Binder designs against an HD domain-containing protein

The target is an HD domain-containing protein from the Terrabacteria group.

Target sequence: MIYTDKTKKAMKLCYEAHKDQVDKSGLPYVFHPAHVAEQMTDEATTIVALLHDVVEDTDYTLEDLAAEGFGKEILEAVALMTHEDDVPYLDYVAKLKDNPIARAVKLADLAHNSDLSRIGEVDEETKQRLEKYKKAMALLEENPLR

Starting minibinder sequence: SFVRKLYRYARRLAREKKDPSHKDEVVAALKELAKKEGKKYSEELLRAIAFLAFVELILEEEKRKKKQ

Predicted structure:
Amino acid sequence: MIYTDKTKKAMKLCYEAHKDQVDKSGLPYVFHPAHVAEQMTDEATTIVALLHDVVEDTDYTLEDLAAEGFGKEILEAVALMTHEDDVPYLDYVAKLKDNPIARAVKLADLAHNSDLSRIGEVDEETKQRLEKYKKAMALLEENPLR
Amino acid sequence: SFVRKLYRYARRLAREKKDPSHKDEVVAALKELAKKEGKKYSEELLRAIAFLAFVELILEEEKRKKKQ
């Protein structure tokens, strides 16, 4: 995780956007984007990791992020990370894999969501999600198109 | 609860450190306190507590700057 004035702005916005949300285990949801950001090694991926669920899971919009002063590179990656309900999941993943920022963040996101130590009982719905995440990680770990 | 005690301690350390670049030092101190009290928490949870402590510091600093 990289600490700059821009990443501190993203930390604040991440908290403000997610502060009333909890995960399936009842922990503060903000712990998830915080963990994903911990895995990042540069400013751009740190910012996108902190913000990657803000548009998808809150009332914040890409316009709101632009008004906060986040640049086009960040906004493009966050838009790619935002899954629309009518897009098949693996098609959504395939679209983001050619963006180096979105790809790096999505791999860490999938790894965190697949962590069995965070999951209580594994029911049939959870098994289906884990299998989907395995396919997504395999797609992202293929050699990049050049 | 003990988690609340960890959070209060993390907030005090964050204020002393002034900047989130010192987060690893705060996490080490939380781990040491938990160990001394015979408690075992995941490093992920301790890092999340430290993250929140530094977010609180950032919010406090912004409020102070607006009043000046």

All structures and binding effects here are model predictions, so experiments might show something different.

The first design makes R47→K/V55→I in the binder. Benchmarked against the parent, meaning the best design so far, it ranks far lower for predicted binding. In the parent's third helix, R47 forms a salt bridge with target E38, and V55 rests against target M11 and Y15. Lysine keeps the charge with less reach, and isoleucine adds bulk that may not fit. The model cannot place this variant reliably, so either swap could be responsible.

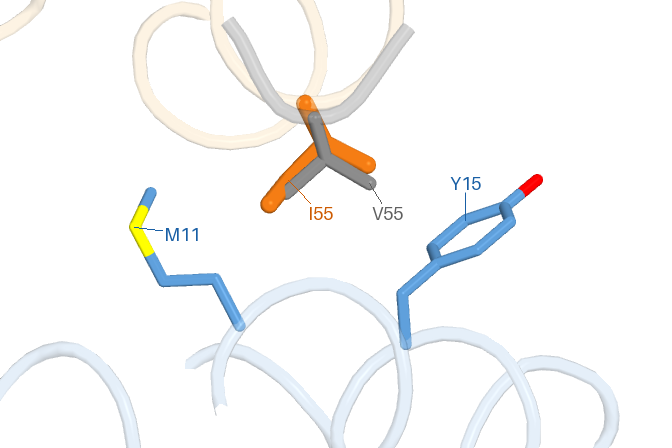
V55→I beside target M11 and Y15, with the old side chain gray, the new one orange and target residues blue. In every panel, a dashed line is a polar contact in that particular model; the text follows the consensus of the predictions, so the two can differ.

Swapping in K23→L/Y41→I/K63→R is predicted to leave a much weaker binder. K23, in the second helix, hydrogen-bonds to target Y3 and pairs with target E38, and leucine can do neither. Binder Y41 and K63 have no lasting contact with the target, though they could matter to the fold. With no trustworthy complex to inspect, the cause stays open.

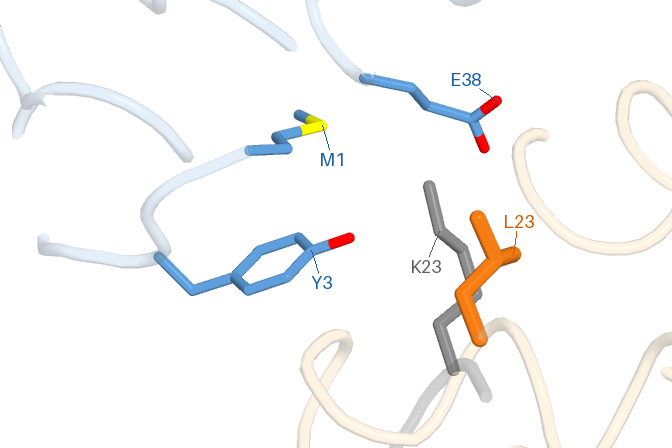
K23→L beside target M1, Y3 and E38.

Once A48→I/F51→Y/E62→D is adopted, the binder is expected to hold the target far more loosely. Binder F51 sits among target M1, M11, A34 and L50, and tyrosine retains only M11 and A34. I48 still meets target F31, and D62 keeps the salt bridge to target K12. Elsewhere, binder L52 leaves target F31 and binder E44 loses its hydrogen bond to target H112. Added bulk at 48 or 51 may be shifting the helix.

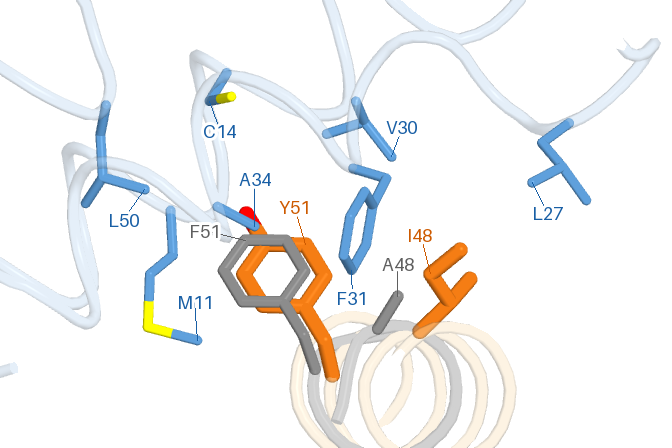
F51→Y and A48→I with target M11, F31, A34 and L50.

If you make K23→V/V55→M, predicted binding drops sharply, and no dependable bound structure emerges. Valine cannot reproduce the polar links from K23 to target Y3 and E38. Methionine puts a longer chain where V55 meets target M11 and Y15. This is another enlargement at 55 in a losing design, which hints at limited room without proving it.

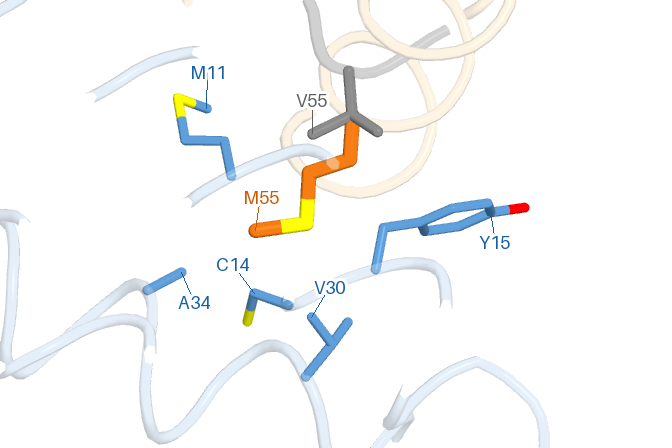
V55→M near target M11, C14 and Y15.

The S21→A/L45→I/L52→A variant's predicted affinity probably sinks far below the parent's. Binder S21, in a loop, only grazes target Y3. Binder L45 leans on target F31, and L52 spans target Y15 and F31. Cutting L52 back to alanine plausibly uncovers those aromatic rings, but the variant's placement is too uncertain to confirm that.

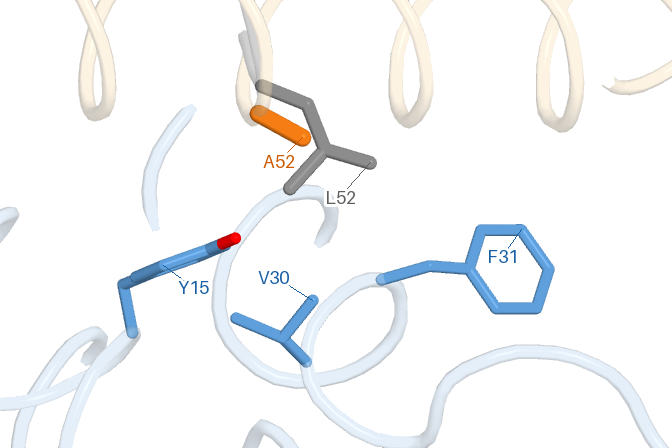
L52→A with target Y15, V30 and F31.

In simulations of the complex, D19→H/E44→K/I58→K is predicted to bind far less favorably than the parent and finds no convincing position. Binder D19 normally pairs with target K8, beside which I58 also lies. Binder E44 hydrogen-bonds to target H112 and pairs with target R118, although the like-charged target D115 is close. The swaps remove acids and bring positive charge toward K8 and R118, so repulsion is a reasonable suspect.

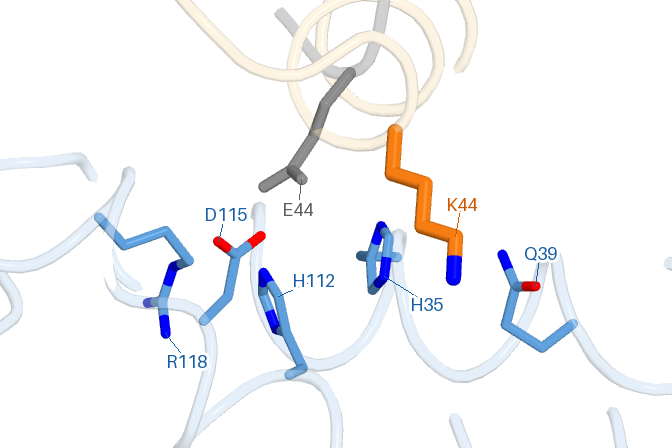
E44→K among target H35, H112, D115 and R118.

Set against the parent, F51→E/L59→T ranks far lower for predicted binding. Glutamate brings a charge to the largely nonpolar pocket that F51 fills, where shedding water would be costly. Threonine offers less hydrocarbon than L59 to target K12 and Y15. Both explanations rest on chemistry alone, since the modelled complex is unreliable.

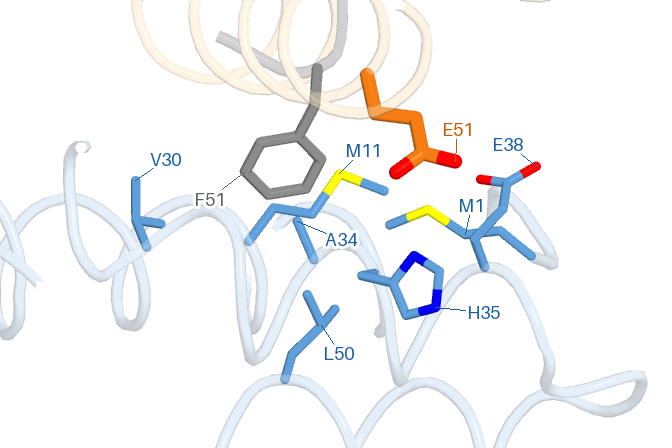
F51→E with target M1, M11, A34 and L50.

Introducing P20→M/E44→S/I58→V should, by the model, make a much weaker binder. P20 stiffens a binder loop and touches target Y3 and K8, whereas methionine is flexible. Serine gives up the charge that E44 offers target R118, and valine shortens the side chain facing target K8 and M11. The variant docks too uncertainly to tell these losses apart.

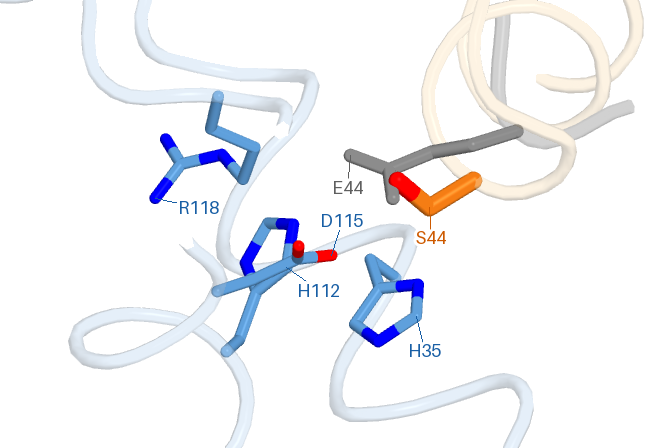
E44→S near target H35, H112 and R118.

With V55→A/I58→L adopted, the binder is predicted to hold the target more tightly. A55 keeps target Y15 but lets go of M11, while L58 keeps target K8 and M11 and adds K12. Binder L59 loses target K12, but binder P20, S21 and E56 settle against target M11, Y3 and Y15, respectively. A smaller residue at 55 may let the helix seat better, which fits the results with isoleucine and methionine, although leucine could deserve the credit. This design becomes the parent.

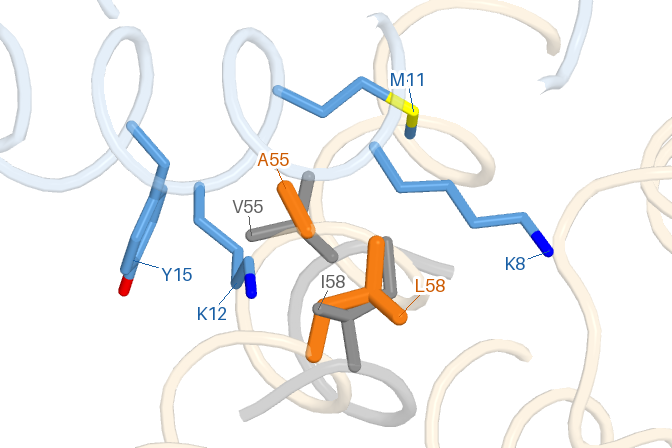
I58→L and V55→A against target K8, M11, K12 and Y15.

Make K23→R/F51→L/E62→A in this new parent, and computed binding falls steeply. Arginine preserves the charge facing target E38, but leucine replaces the broad ring in the pocket by target M11 and A34, and alanine cannot pair with target K12. An underfilled pocket and a missing salt bridge are both plausible causes, with no credible structure to decide between them.

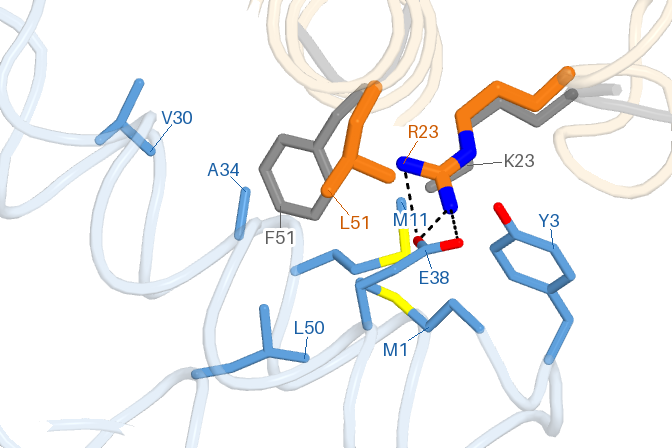
F51→L and K23→R with target Y3, M11, A34 and E38.

For L45→T/L52→I/L59→I, predicted affinity probably rises above the parent's. I52 keeps target Y15 and F31 and adds V30. I59 extends from target Y15 to K12 and E16 as well, while T45 only brushes target F31, where leucine made fuller contact. Isoleucine branches closer to the backbone, and that shape seems to suit this surface, though no swap is tested alone. All three carry forward into the new parent.

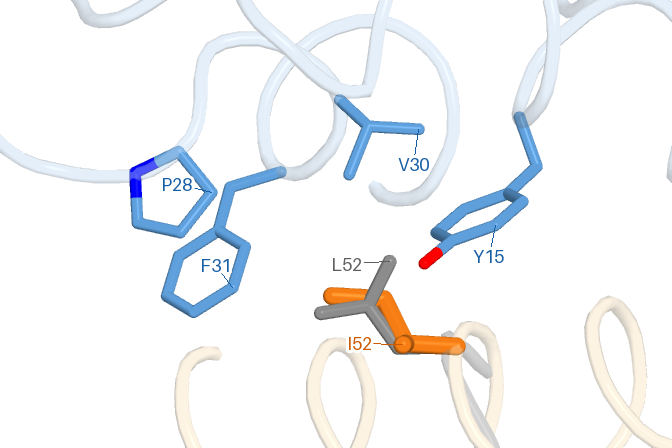
L52→I with target Y15, P28, V30 and F31.

In the simulated complex, D19→E/K23→N/E62→V has far less favorable computed binding than the parent. E19 preserves the salt bridge to target K8. N23 hardly reaches target Y3 and E38, losing lysine's polar bonds, and V62 touches target K12 without balancing its charge. Every design that changes E62 has fared badly, so glutamate's charge and length together may matter, but other swaps always accompany it.

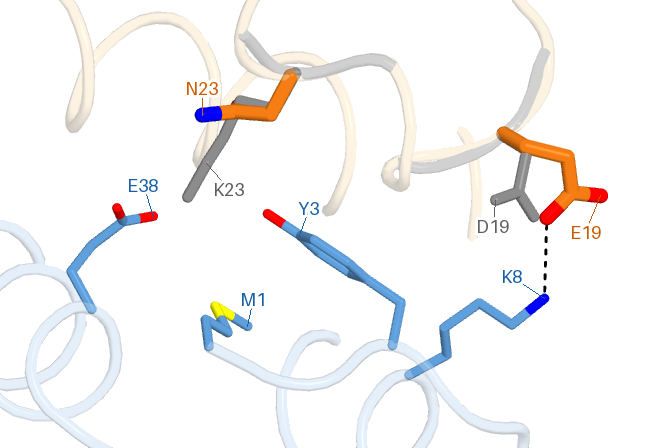
K23→N and D19→E near target Y3, K8 and E38.

Compared with the parent, T45→S/A48→L/E56→M ranks far lower for predicted binding. S45 loses threonine's light touch on target F31. L48 spreads from target F31 to P28 and V30, but binder I52 comes away from F31. M56 still lies against target Y15 without glutamate's hydrogen bond to it. Like isoleucine earlier, leucine at 48 coincides with residue 52 leaving F31, which suggests crowding.

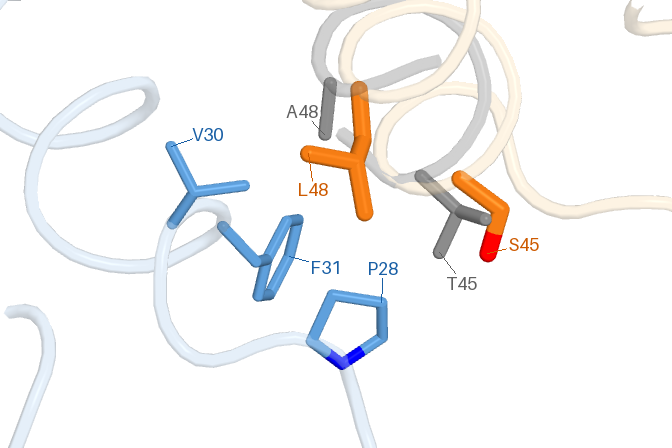
A48→L and T45→S with target P28, V30 and F31.

Swapping in K23→L/A48→G/K66→A is predicted to give a stronger binder. L23 gives up the bonds to target Y3 and E38, G48 only skims target F31, and position 66 stays clear of the target. The gains lie elsewhere: binder F51 adds target V30, I52 adds target P28, and E44 trades contact with target H35 for a closer fit to H112. Glycine usually destabilizes a helix, but here it may permit a closer approach. K23→L also appeared in an earlier losing design, so lysine's bonds look dispensable, at least in this setting. This design becomes the parent.

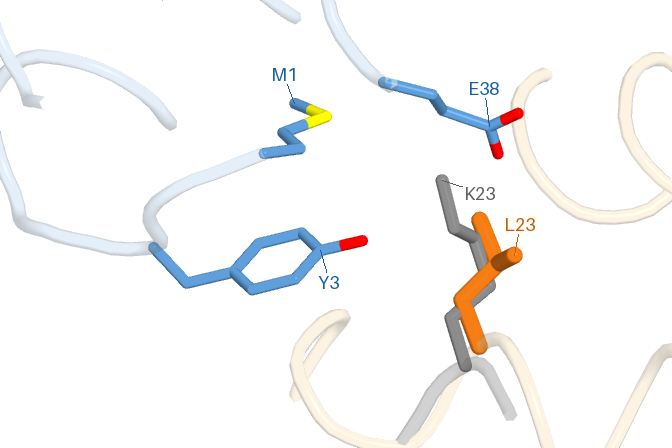
K23→L next to target M1, Y3 and E38.

Once S21→E/I49→V is made, the binder is expected to bind about as before. E21 lies against target Y3 as serine did, and V49, like isoleucine, scarcely meets target F31. Both positions appear peripheral enough to tolerate these swaps. The parent is kept.

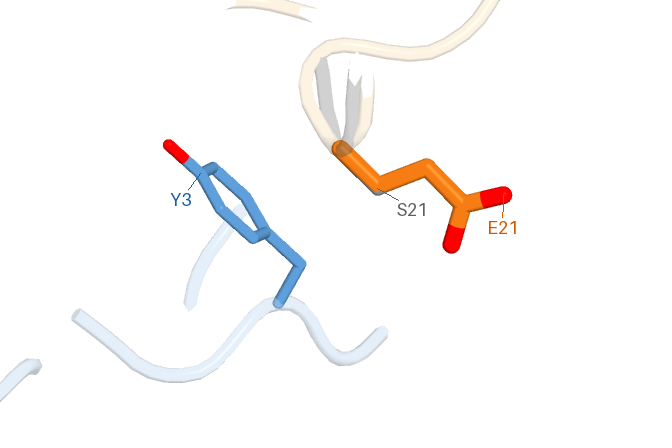
S21→E beside target Y3.

If you make L23→Y/I59→T, predicted binding goes down. Y23 makes fuller contact than leucine with target Y3 and E38, including a hydrogen bond to E38. However, T59 drops target Y15 and E16 and nearly loses K12, while binder P20 and S21 slip off target M11 and Y3. The lost cover at 59, or the shifted loop, may outweigh the new bond.

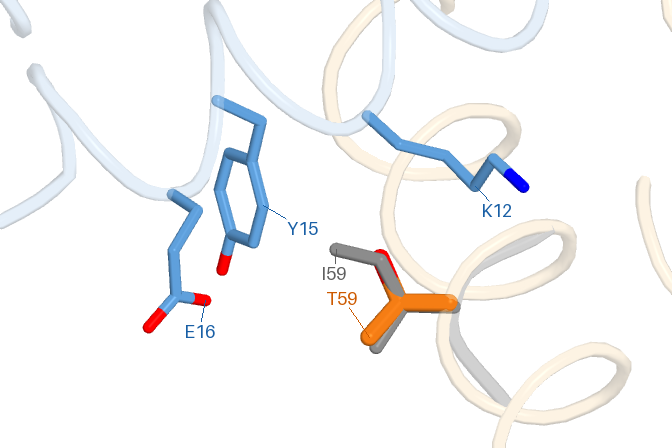
I59→T with target K12, Y15 and E16.

With S21→M/I49→L/F51→V, modelled affinity probably falls far below the parent's. Valine keeps only target A34 from a pocket that also included M11, V30 and L50, and binder L58 loses target M11 too. M21 loosens from target Y3, while L49 gains firmer contact with target F31. The emptied pocket is the likeliest explanation, in keeping with the earlier leucine design at 51.

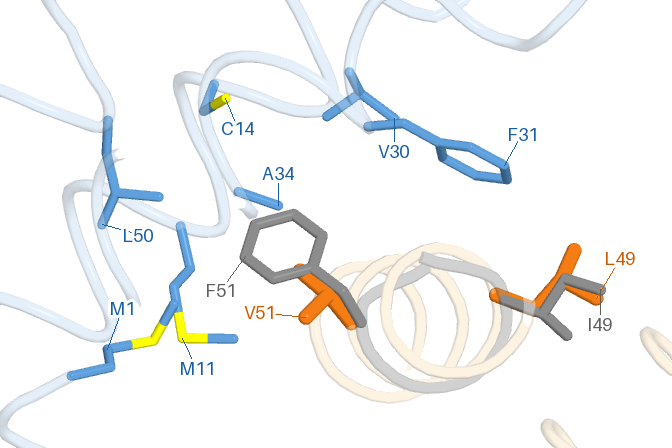
F51→V and I49→L with target M11, V30, F31, A34 and L50.

In simulations, L23→A/F51→Y/I52→K is predicted to bind less favorably than the parent. This time Y51 retains the pocket contacts and hydrogen-bonds to the backbone of target M11. K52 keeps target Y15 but abandons P28, V30 and F31, a nonpolar patch ill suited to a charge. A23 remains marginal near target Y3, binder R47 loses its salt bridge to target E38, and binder L58 leaves target M11. Lysine is the more obvious suspect, and tyrosine's own effect is unresolved.

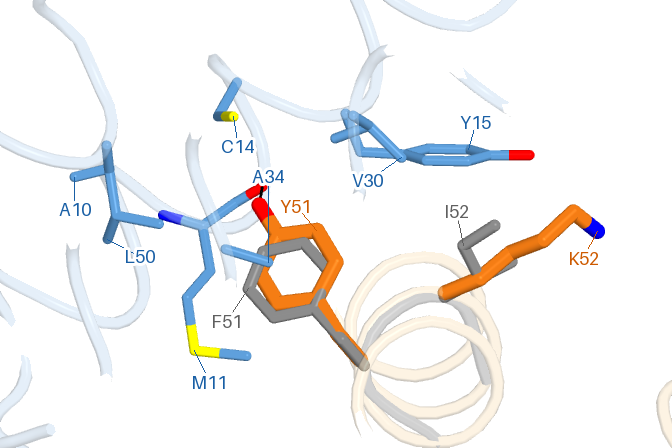
F51→Y and I52→K with target M11, Y15, V30 and A34.

Benchmarked against the parent, P20→L/S21→K/E56→S ranks far lower for predicted binding. L20 keeps target Y3 and M11 but loses K8, and K21 draws back from target Y3. Binder D19 no longer pairs with target K8, suggesting that proline helps position the loop. S56 loses both the hydrogen bond and the side-on contact that glutamate makes with target Y15, and binder L58 again parts from target M11.

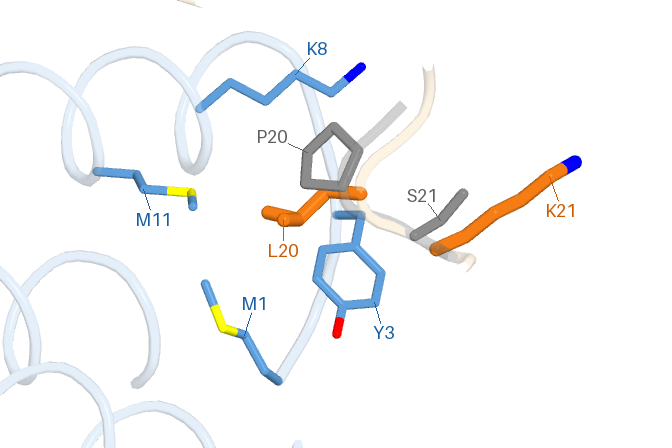
P20→L and S21→K near target Y3, K8 and M11.

The best design overall is the one that introduces K23→L/A48→G/K66→A, on top of V55→A/I58→L and L45→T/L52→I/L59→I. It is predicted to bind far better than the starting design, and its interface is modelled with confidence.

Final sequence: SFVRKLYRYARRLAREKKDPSHLDEVVAALKELAKKEGKKYSEETLRGIAFIAFAELLIEEEKRKAKQ

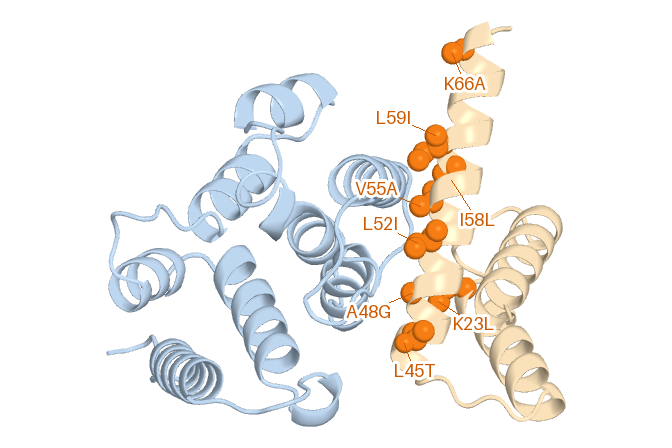
The whole final complex, with the target pale blue, the binder pale orange and side chains that differ from the start as orange spheres.

The predictions favor a binder whose third helix lies close along the target's nonpolar surface. Phenylalanine at 51 fills the pocket of target M11, V30, A34 and L50. Isoleucine at 52 covers target Y15, P28, V30 and F31, while leucine at 58 and isoleucine at 59 follow the target helix from K8 to E16. Between these anchors, small residues are favored, with glycine at 48 and alanine at 55, and threonine at 45 lies beside target F31.

Around that core, the favored designs keep binder D19 paired with target K8, E44 with target H112 and R118, R47 with target E38, E56 with target Y15, and E62 with target K12. Binder P20 appears to hold its loop against target Y3, K8 and M11, whereas 23 needs no charge and 21 and 49 allow some variation. The predictions argue against bulk at 48 or 55, charged or smaller side chains at 51, 52 and 58, threonine at 59, and loss of the interface acids. Every swap is tested in company, so these preferences are inferences from combinations.